# Designing a helical minibinder for a bacterial kinase

The target is bacterial hydroxymethylpyrimidine/phosphomethylpyrimidine kinase: MTPTVVLTIAGSDSGAGAGIQADLKTFAALGVYGVSVLTAVTAQNTRGVTAIHSVPAEVVAAQLTAVLDDFAVAAVKVGMIGDPAVAALLADRAAELPELVVDPVLVATSGSRLSGVAAVEPLIPYPRVLTPNRHEAGALLGREVGTAEEMADAAAELAARGPRAVVVTGSELAVDVLHHDGRTVVLSGEPVATANNHGSGCTFSSAIAARLALGDDVVAAVRFAKKYVAGALTGGRNWKLGRGPGPLHHFV

The starting design is an 86-residue minibinder: DDDEDDDDEDDDNEEEEEELEAFKELINILQMIIADFIEIVEKIKKEDDGDGRKFLEELKEALIELLRALENLDEAIERRIERARR

The predicted pose of the binder on its target:
């Protein structure tokens, strides 16, 4: 049986807890065939990012063409971009990116800055699903997002910029808030008690892309991804794979 | 001619859908209020050195259970709305 193909467009994490490495692990765990387009190389482990080398926009374009020419891609997840020229390139080719999920990554789990808002803004009009955490939603809107009601307002306001759905994740709050089709869905769940949360955002957005590719509607895909990430966090919570926050257990 | 019976049935389905959508909105508001309460309880718990910490933990757990029940109800209402639209 030929597997469904899902593409990740993101940076490389040499520690493999986030980036295309987390995305590909998520795709494998969920039974889809993952392909990738690399936007940046990072020298990264559980404790931080010490070097970033952006992939030239023409090489990002060449990778994308190579993948799209040969594979029937059913969904696309975009993560860390870094370079606004790459963001512009992807925006120009957005019509070729089915079931587009954009994770507007600004800061790594370690606290290292990965991207500015300028490397995300060109893509905002195009996603089927945009997946900011509440701090990223705040950065995109130029204000603080602190309460569940403010998360709902932020999701609706971001949706007005073009994304067909926006899920604002709550971090310390017990809820995530999804806005789609003019409606609000509140998704409950206490955060898993773990220090090993490296790559949870990448895993969440990748799981959504995988489920959309398999035919879920947005609400079903987001509910699945939330449950999957909770399980993956739980499965990895006792791991000692590095000296900083460790990765998720993707194969739960 | 029994066309009025058919019209009454269509009107009843539209009214039910509108009522269910309104109830869903109320549930969403309650979910958001409870989530904010959980955050307030967590902040107070972190600053409390004393005997109240166990009570605050029990309160948090009860609020989380209530939040999950509201989500289950929201899902059931959504399924009912989908049926009404068919």
């Amino acid at each position: 049986m030929t597997p469904t193909v899902v593409l990740t467009i993101a940076g490389s994490d040499s520690g493999a807890g986030a980036g295309i490495q987390a995305d590909l692990k998520t795709f494998a765990a969920l039974g889809v065939y993952g392909v990738s387009v690399l936007t940046a190389v990072t020298a990264q482990n559980t404790r931080g990012v010490t070097a970033i080398h952006s992939v030239p926009a023409e090489v990002v374009a060449a990778q994308l063409t190579a993948v799209l020419d040969d594979f029937a891609v059913a969904a696309v997840k975009v993560g860390m971009i870094g370079d606004p020229a790459v963001a512009a390139l992807l925006a120009d080719r957005a019509a070729e990116l089915p079931e587009l999920v954009v994770d507007p990554v600004l800061v790594a789990t370690s606290g290292s800055r990965l991207s500015g808002v300028a490397a995300v803004e060109p893509l905002i009009p195009y996603p089927r699903v945009l997946t900011p955490n509440r701090h990223e939603a705040g950065a995109l809107l130029g204000r603080e997002v602190g309460t569940a009601e403010e998360m709902a307002d932020a999701a609706a306001e971001l949706a007005a910029r073009g994304p067909r759905a926006v899920v604002v994740t709550g971090s310390e709050l017990a809820v995530d808030v999804l806005h789609h089709d003019g409606r609000t869905v509140v998704l409950s769940g206490e955060p898993v008690a773990t220090a090993n949360n490296h790559g949870s955002g990448c895993t969440f957005s990748s799981a959504i892309a995988a489920r959309l590719a398999l035919g879920d509607d947005v609400v079903a895909a987001v509910r699945f991804a939330k449950k999957y990430v909770a399980g993956a966090l739980t499965g990895g919570r006792n791991w000692k794979l590095g000296r900083g926050p460790g990765p998720l257990h993707h194969f739960v | 001619d029994d066309d009025e019976d058919d019209d009454d049935e269509d009107d009843d389905n539209e009214e039910e859908e509108e009522e269910l959508e309104a109830f869903k909105e109320l549930i969403n508001i309650l979910q958001m209020i409870i989530a904010d309460f959980i955050e307030i309880v967590e902040k107070i718990k972190k600053e409390d050195d004393g005997d109240g910490r166990k009570f605050l933990e029990e309160l948090k757990e009860a609020l989380i259970e209530l939040l999950r029940a509201l989500e289950n109800l929201d899902e059931a209402i959504e399924r009912r709305i989908e049926r009404a639209r068919r």

The site centers on target strands that include V175 and R183 through S188. Around them lie loop residues G146, T147, L173, A174, E190 and D217, and helical residues A148, E149, A152, V219, R223 and K227. The binder faces this surface with two helices.

Every structure and effect here is a prediction, and none rests on a binding measurement. Each candidate is compared with the parent sequence, the best design up to that point. Mutations are always in the binder.

## Helix 1 and its surroundings

Problem: What does Q31V do in the middle of helix 1?

Solution: The candidate comes out behind in the prediction. Q31 lies against the target's V186 and hydrogen-bonds to its backbone, whereas the valine version cannot be placed reliably. Valine is short, branched near the backbone and less suited to a helix, so it may fail to reach the strand.

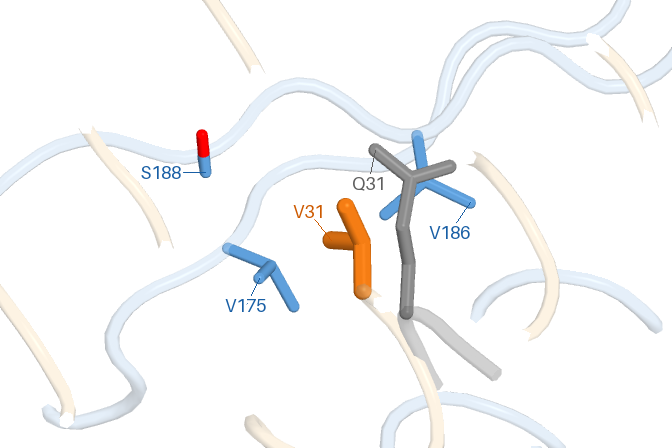
Q31V beside target V175, V186 and S188, with the old side chain gray, the new one orange and target residues blue. The close-ups each come from a single predicted structure, whose polar contacts are dashed; the description keeps to bonds found in a majority of the models.

Problem: How does K45M, farther along helix 1, compare?

Solution: Predicted binding is essentially unchanged, and the parent sequence stays. Neither side chain keeps hold of the target, which probably explains the indifference. Elsewhere, binder E39 gains a salt bridge to target R134 and binder I64 meets P191, without evident benefit.

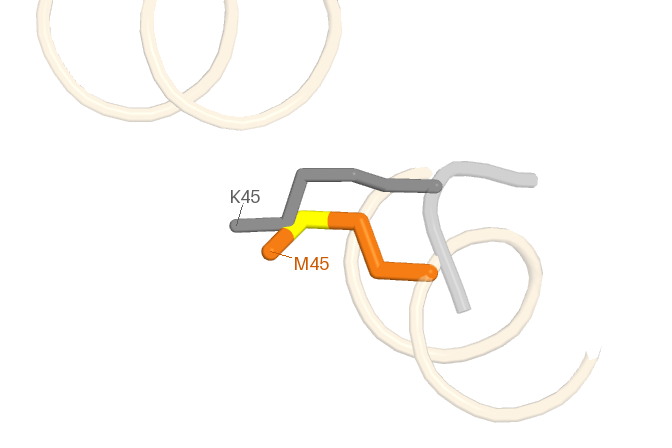
K45M, with no target residue near enough to be drawn.

Problem: What follows from turning an acid into its amide with E39Q?

Solution: This mutation is predicted to strengthen binding and enters the parent sequence. Q39 keeps the contact with target L173 and adds a hydrogen bond to the G146 backbone. A neutral group may be easier to accommodate beside these loops than a charge. The rest of the helix adjusts too: K24 replaces N28 in bonding to the target's T184 backbone, M32 reaches A152, and D36 leaves T147.

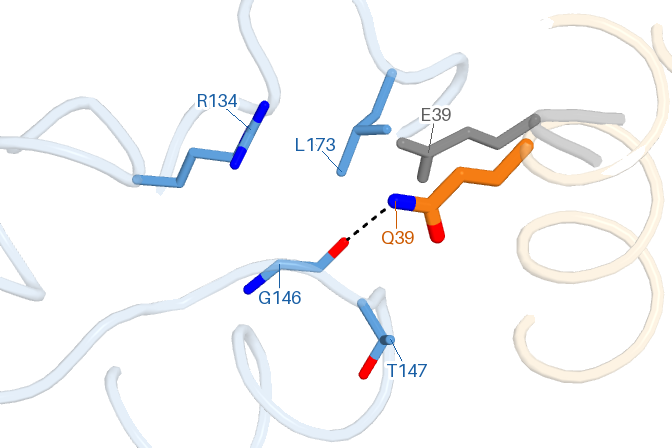
E39Q with target R134, G146, T147 and L173.

Problem: How do E21R and A35L fare together in helix 1?

Solution: They are strongly disfavored by the calculation, which finds no dependable binding arrangement. In the parent sequence, E21 forms a salt bridge with target R183 and the small A35 rests against V175. Arginine could repel R183, and leucine could crowd V175. Either or both may be responsible.

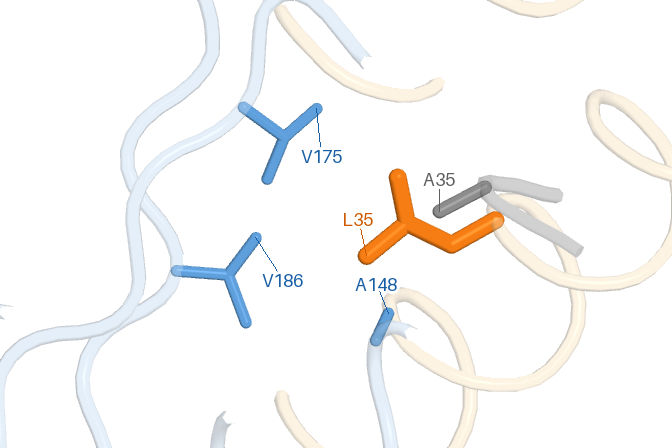
A35L with target A148, V175 and V186.

Problem: What happens with M32I in helix 1 and E82R in helix 2?

Solution: The pair is predicted to boost binding, and both mutations carry forward. I32 retains methionine's contacts with target A148, E149 and V186 but gives up A152. At position 82, an acid uncomfortably near target D217 becomes a base that pairs with it. Binder N28 regains T184 from K24, D36 settles against T147 and A148, and E78 loses its bridge to R183. Snugger packing and better charge matching are both plausible, and this candidate cannot separate them.

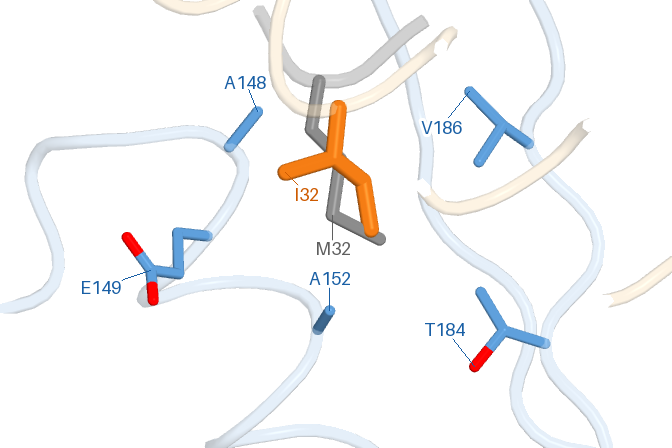
M32I with target A148, E149, A152, T184 and V186.

Problem: Back at position 31, what is the effect of Q31M?

Solution: Methionine comes out ahead in the prediction and joins the parent sequence. It stays against target V186 without glutamine's hydrogen bond, while binder N28 now bonds to that residue's backbone. Taken with Q31V, this suggests that the position needs a long, flexible side chain. Glutamine and methionine both have the reach, and the nonpolar one probably suits the target's valine better.

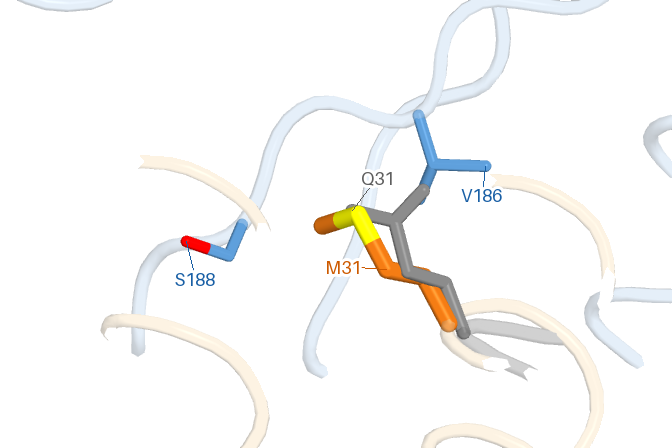
Q31M with target V186 and S188.

Problem: One helical turn away, what does N28Y do?

Solution: It is predicted to weaken binding. N28 fits along target T184, V185 and V186 and hydrogen-bonds to the V186 backbone. Tyrosine still touches T184 and V186 but loses V185 and the bond. More distant contacts also suffer, including the salt bridge from binder D74 to R223. A compact amide seems to match this strand's backbone better than a bulky ring.

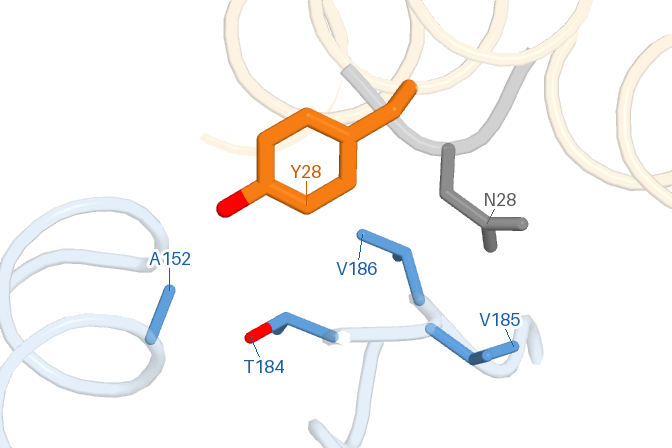
N28Y with target A152, T184, V185 and V186.

## The surface from E190 to R223 and the neighboring loops

Problem: What comes of combining K24P in helix 1 with E75Q in helix 2?

Solution: The calculation disfavors the combination. Proline removes a positive charge near target R223, but it makes no lasting contact and may distort the helix. Q75 still touches R223 yet lacks glutamate's salt bridges to R223 and K227. Binder E21 and D74 lose their bridges as well. Helix distortion and lost charge pairing could each account for the result.

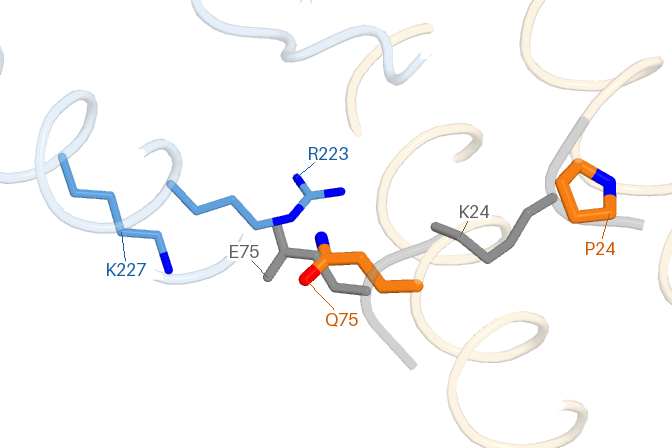
E75Q and K24P with target R223 and K227.

Problem: Does I64S, in helix 2, change the prediction?

Solution: The candidate comes out about level, so I64 remains. Isoleucine leans on target E190, and serine hydrogen-bonds to it instead. This looks like a peripheral position where neither interaction contributes much.

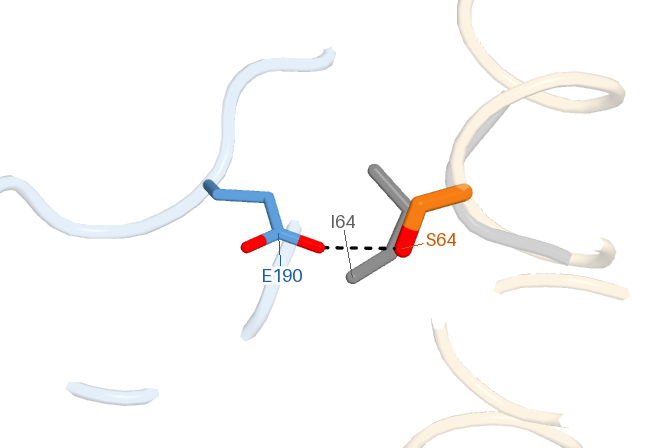
I64S with target E190.

Problem: How does helix 2 respond to E71A with E78Y?

Solution: Together they are predicted to diminish binding. E71 lies along target L187 and S188, hydrogen-bonds to both the backbone and side chain of S188, and pairs with R223. Alanine merely grazes S188. Y78 gains a hydrogen bond to D217 and contact with V219 but surrenders glutamate's bridge to R223, and binder E75 loses its own bridge to that arginine. Stripping acidic partners from R223 is a likely cost, though neither mutation is tested alone.

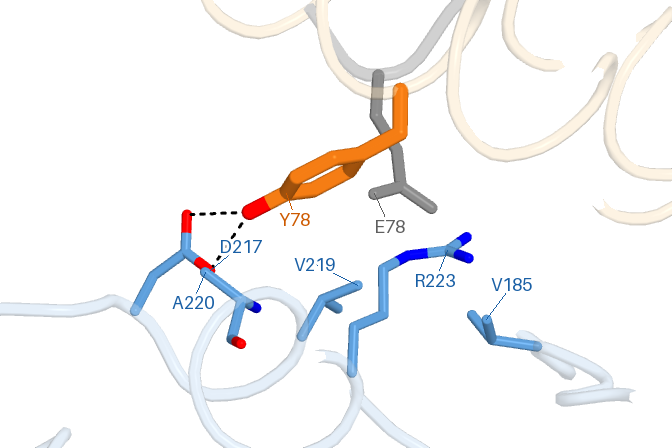
E78Y with target V185, D217, V219, A220 and R223.

Problem: What about I32K in helix 1 with E71Q in helix 2?

Solution: This candidate falls far behind in the prediction, and its position on the target is uncertain. Lysine brings a charge where I32 nestles among target A148, E149 and V186. Glutamine could still hydrogen-bond to S188 but cannot form a salt bridge with R223. Burying one charge and removing another could both do harm.

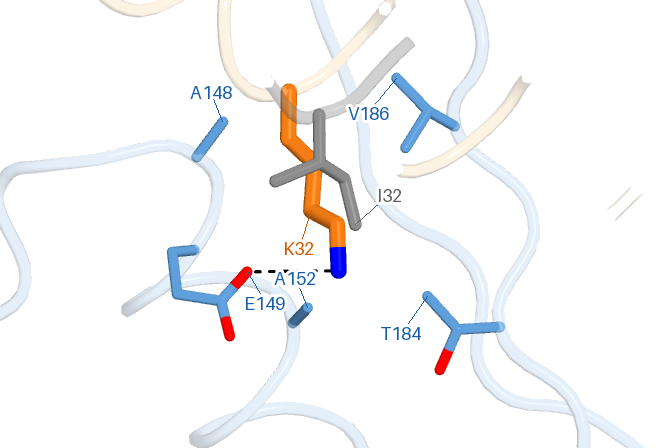
I32K with target A148, E149, A152, T184 and V186.

Problem: What results from Q39H in helix 1 with I64E in helix 2?

Solution: The calculation shows no clear preference, and neither mutation is kept. H39 touches target L173 but lacks the hydrogen bond to G146, while E64 loses contact with E190. Unless the effects cancel, both lost interactions appear dispensable.

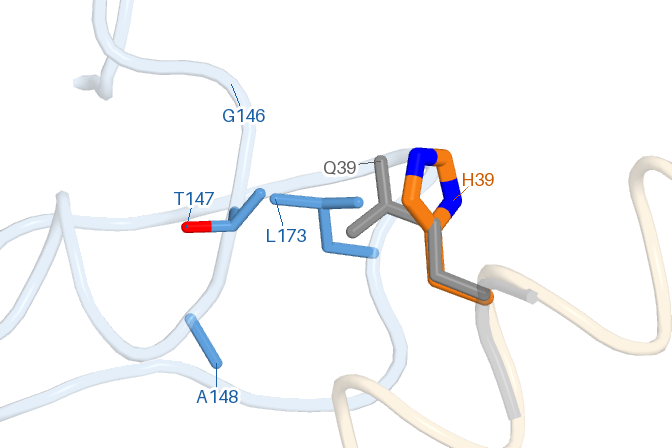
Q39H with target G146, T147, A148 and L173.

Problem: What if side chains on both helices shrink, through Q39A and E71D?

Solution: Predicted binding holds roughly steady, leaving the parent sequence in place. D71 no longer reaches target L187 but preserves the hydrogen bonds to S188 and the bridge to R223, so the acidic group seems to matter more than its length. Binder R68 gains a bridge to E190 as E75 loses one to R223. A39 lets go of the target entirely, which suggests that the earlier gain from E39Q owes more to removing the charge than to bonding with G146.

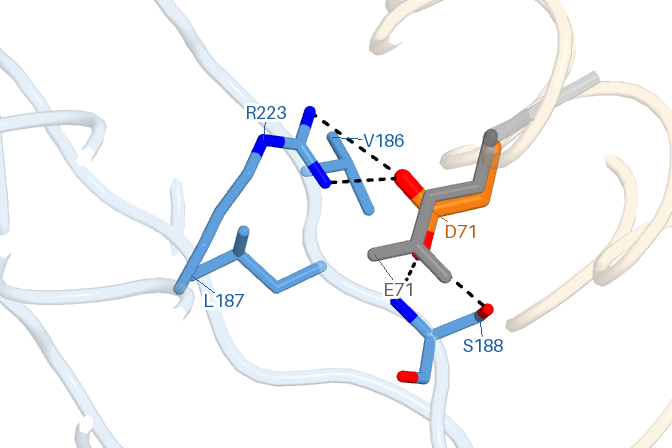
E71D with target V186, L187, S188 and R223.

Problem: What does R82V do near the end of helix 2?

Solution: It makes little difference to the prediction, and R82 is retained. Valine abandons the salt bridge to target D217, and binder E78 loses its bridge to R223. The D217 pairing therefore seems optional. The earlier gain from M32I with E82R may come from the isoleucine, from removing the acid near D217, or from both.

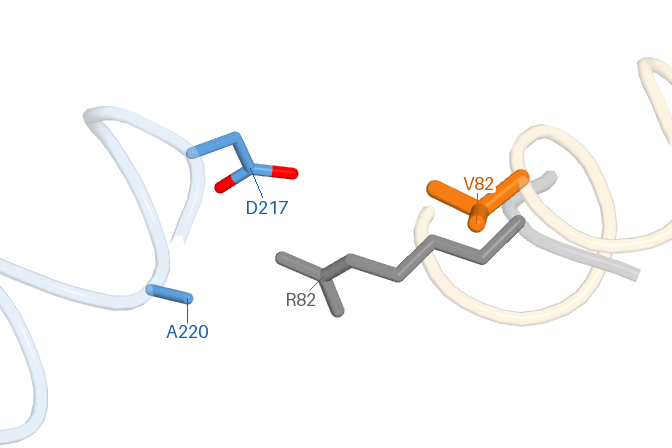
R82V with target D217 and A220.

Problem: How does R68M, earlier in helix 2, compare?

Solution: The candidate is neither favored nor disfavored by the calculation, and it is set aside. Arginine only skims target S188 and E190, and methionine just brushes S188. Binder E78 gains some contact with R223. With so little interaction at position 68, its chemistry probably matters little.

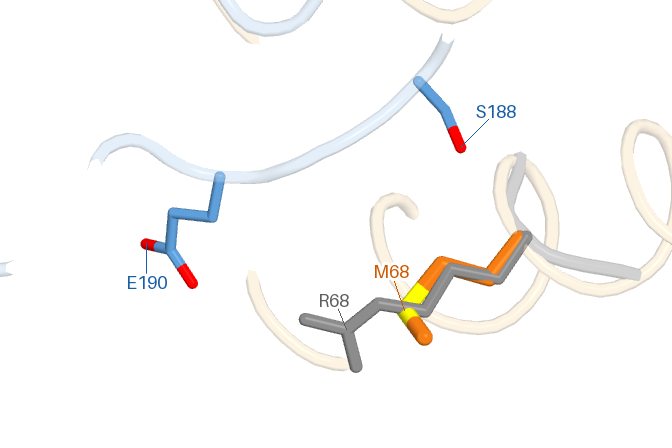
R68M with target S188 and E190.

## The central strands and their flanking arginines

Problem: What happens when N28Y is paired with E75D?

Solution: The pair is predicted to weaken binding greatly. Y28 again loses target V185 and the hydrogen bond to V186. The shorter D75 still bridges to R223 but no longer reaches K227. Binder D74 and E78 lose their bridges to R223, and new contacts from I64 to A174 and R68 to E190 do not compensate. N28Y alone does less damage to the same parent sequence, so shortening E75 appears to add to the cost.

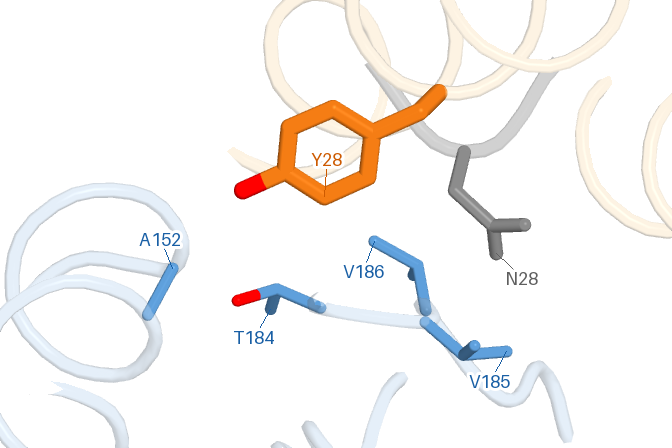
N28Y with target A152, T184, V185 and V186.

Problem: What is the effect of I32S in helix 1 with L67Y in helix 2?

Solution: The calculation strongly disfavors this candidate and yields no trustworthy complex. Serine is small and polar where I32 fills the space beside target A148, E149 and V186. Tyrosine is bulkier than L67, which fits against V175 and S188. One may leave a gap and the other may clash, but their shares are unknown.

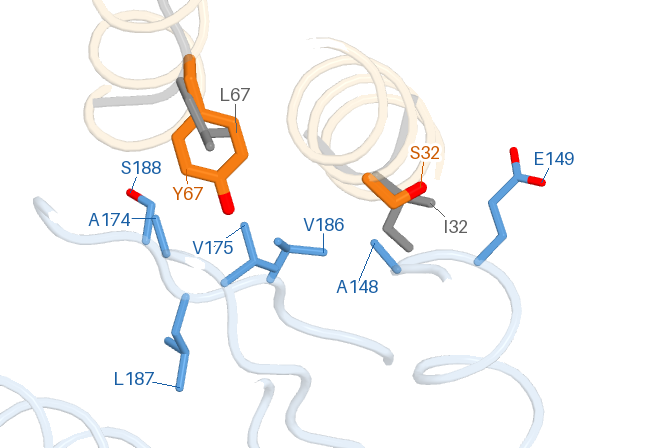
L67Y and I32S with target A148, E149, A174, V175, V186, L187 and S188.

Problem: What do E21L and E25D do together, early in helix 1?

Solution: They come out ahead in the prediction, and both are adopted. L21 gives up the salt bridge to target R183 but still lies against that side chain. D25 takes over the bridge, although E25 makes no persistent contact in the parent sequence. The two may divide the work, with leucine covering the arginine's hydrocarbon stem and aspartate meeting its charged tip. Neither can be credited alone.

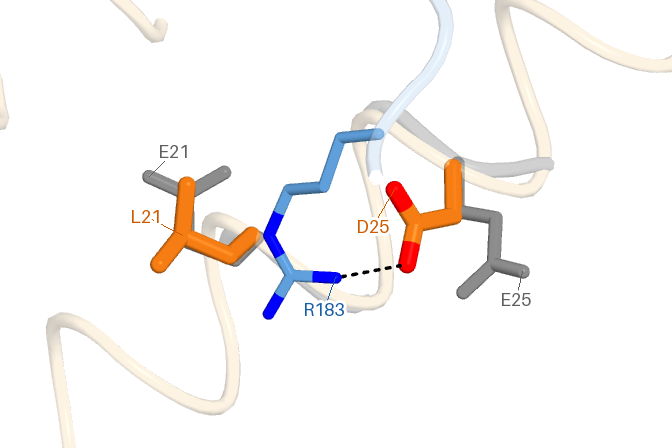
E21L and E25D with target R183.

## The whole interface

The best design carries E21L, E25D, Q31M, M32I, E39Q and E82R. It comes out far ahead of the starting design in the prediction, with a confidently modelled interface.

Its sequence is: DDDEDDDDEDDDNEEEEEELLAFKDLINILMIIIADFIQIVEKIKKEDDGDGRKFLEELKEALIELLRALENLDEAIERRIRRARR

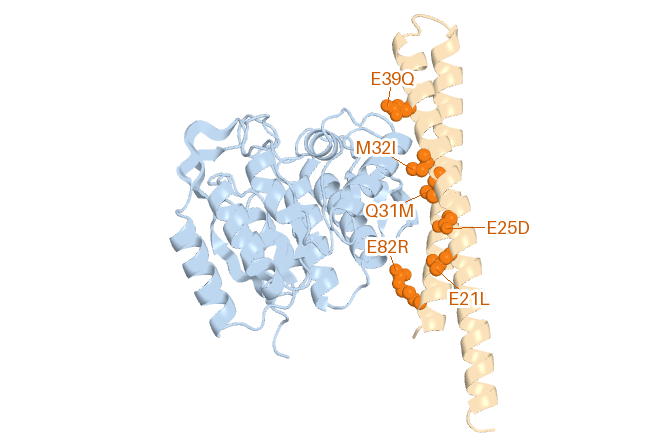
The final complex, with the target pale blue, the binder pale orange and side chains that differ from the start shown as orange spheres.

The predictions favor a closely fitted nonpolar center. Binder position 31 suits a long, flexible methionine against target V186, and position 32 a hydrophobic residue such as isoleucine beside A148. The small A35 and the medium-sized L67 meet V175. Next to this center, N28 supplies a compact amide for the backbone of T184 and V186.

On the flanks, the predictions favor acids facing the target's bases. Binder position 71 accepts glutamate or aspartate to engage S188 and R223, with D74 and E78 nearby, while E75 has the length to reach K227 as well. Target R183 is well served by L21 and D25 together. Position 39 seems to prefer a neutral side chain, and positions 45, 64, 68 and 82 tolerate the substitutions tried.

The clearest things to avoid are valine at 31 and tyrosine at 28. On the less certain evidence of paired mutations, the predictions also discourage polar or charged residues at 32, extra bulk at 35 or 67, arginine at 21, proline at 24, removing the charge at 71 or 75, and shortening E75.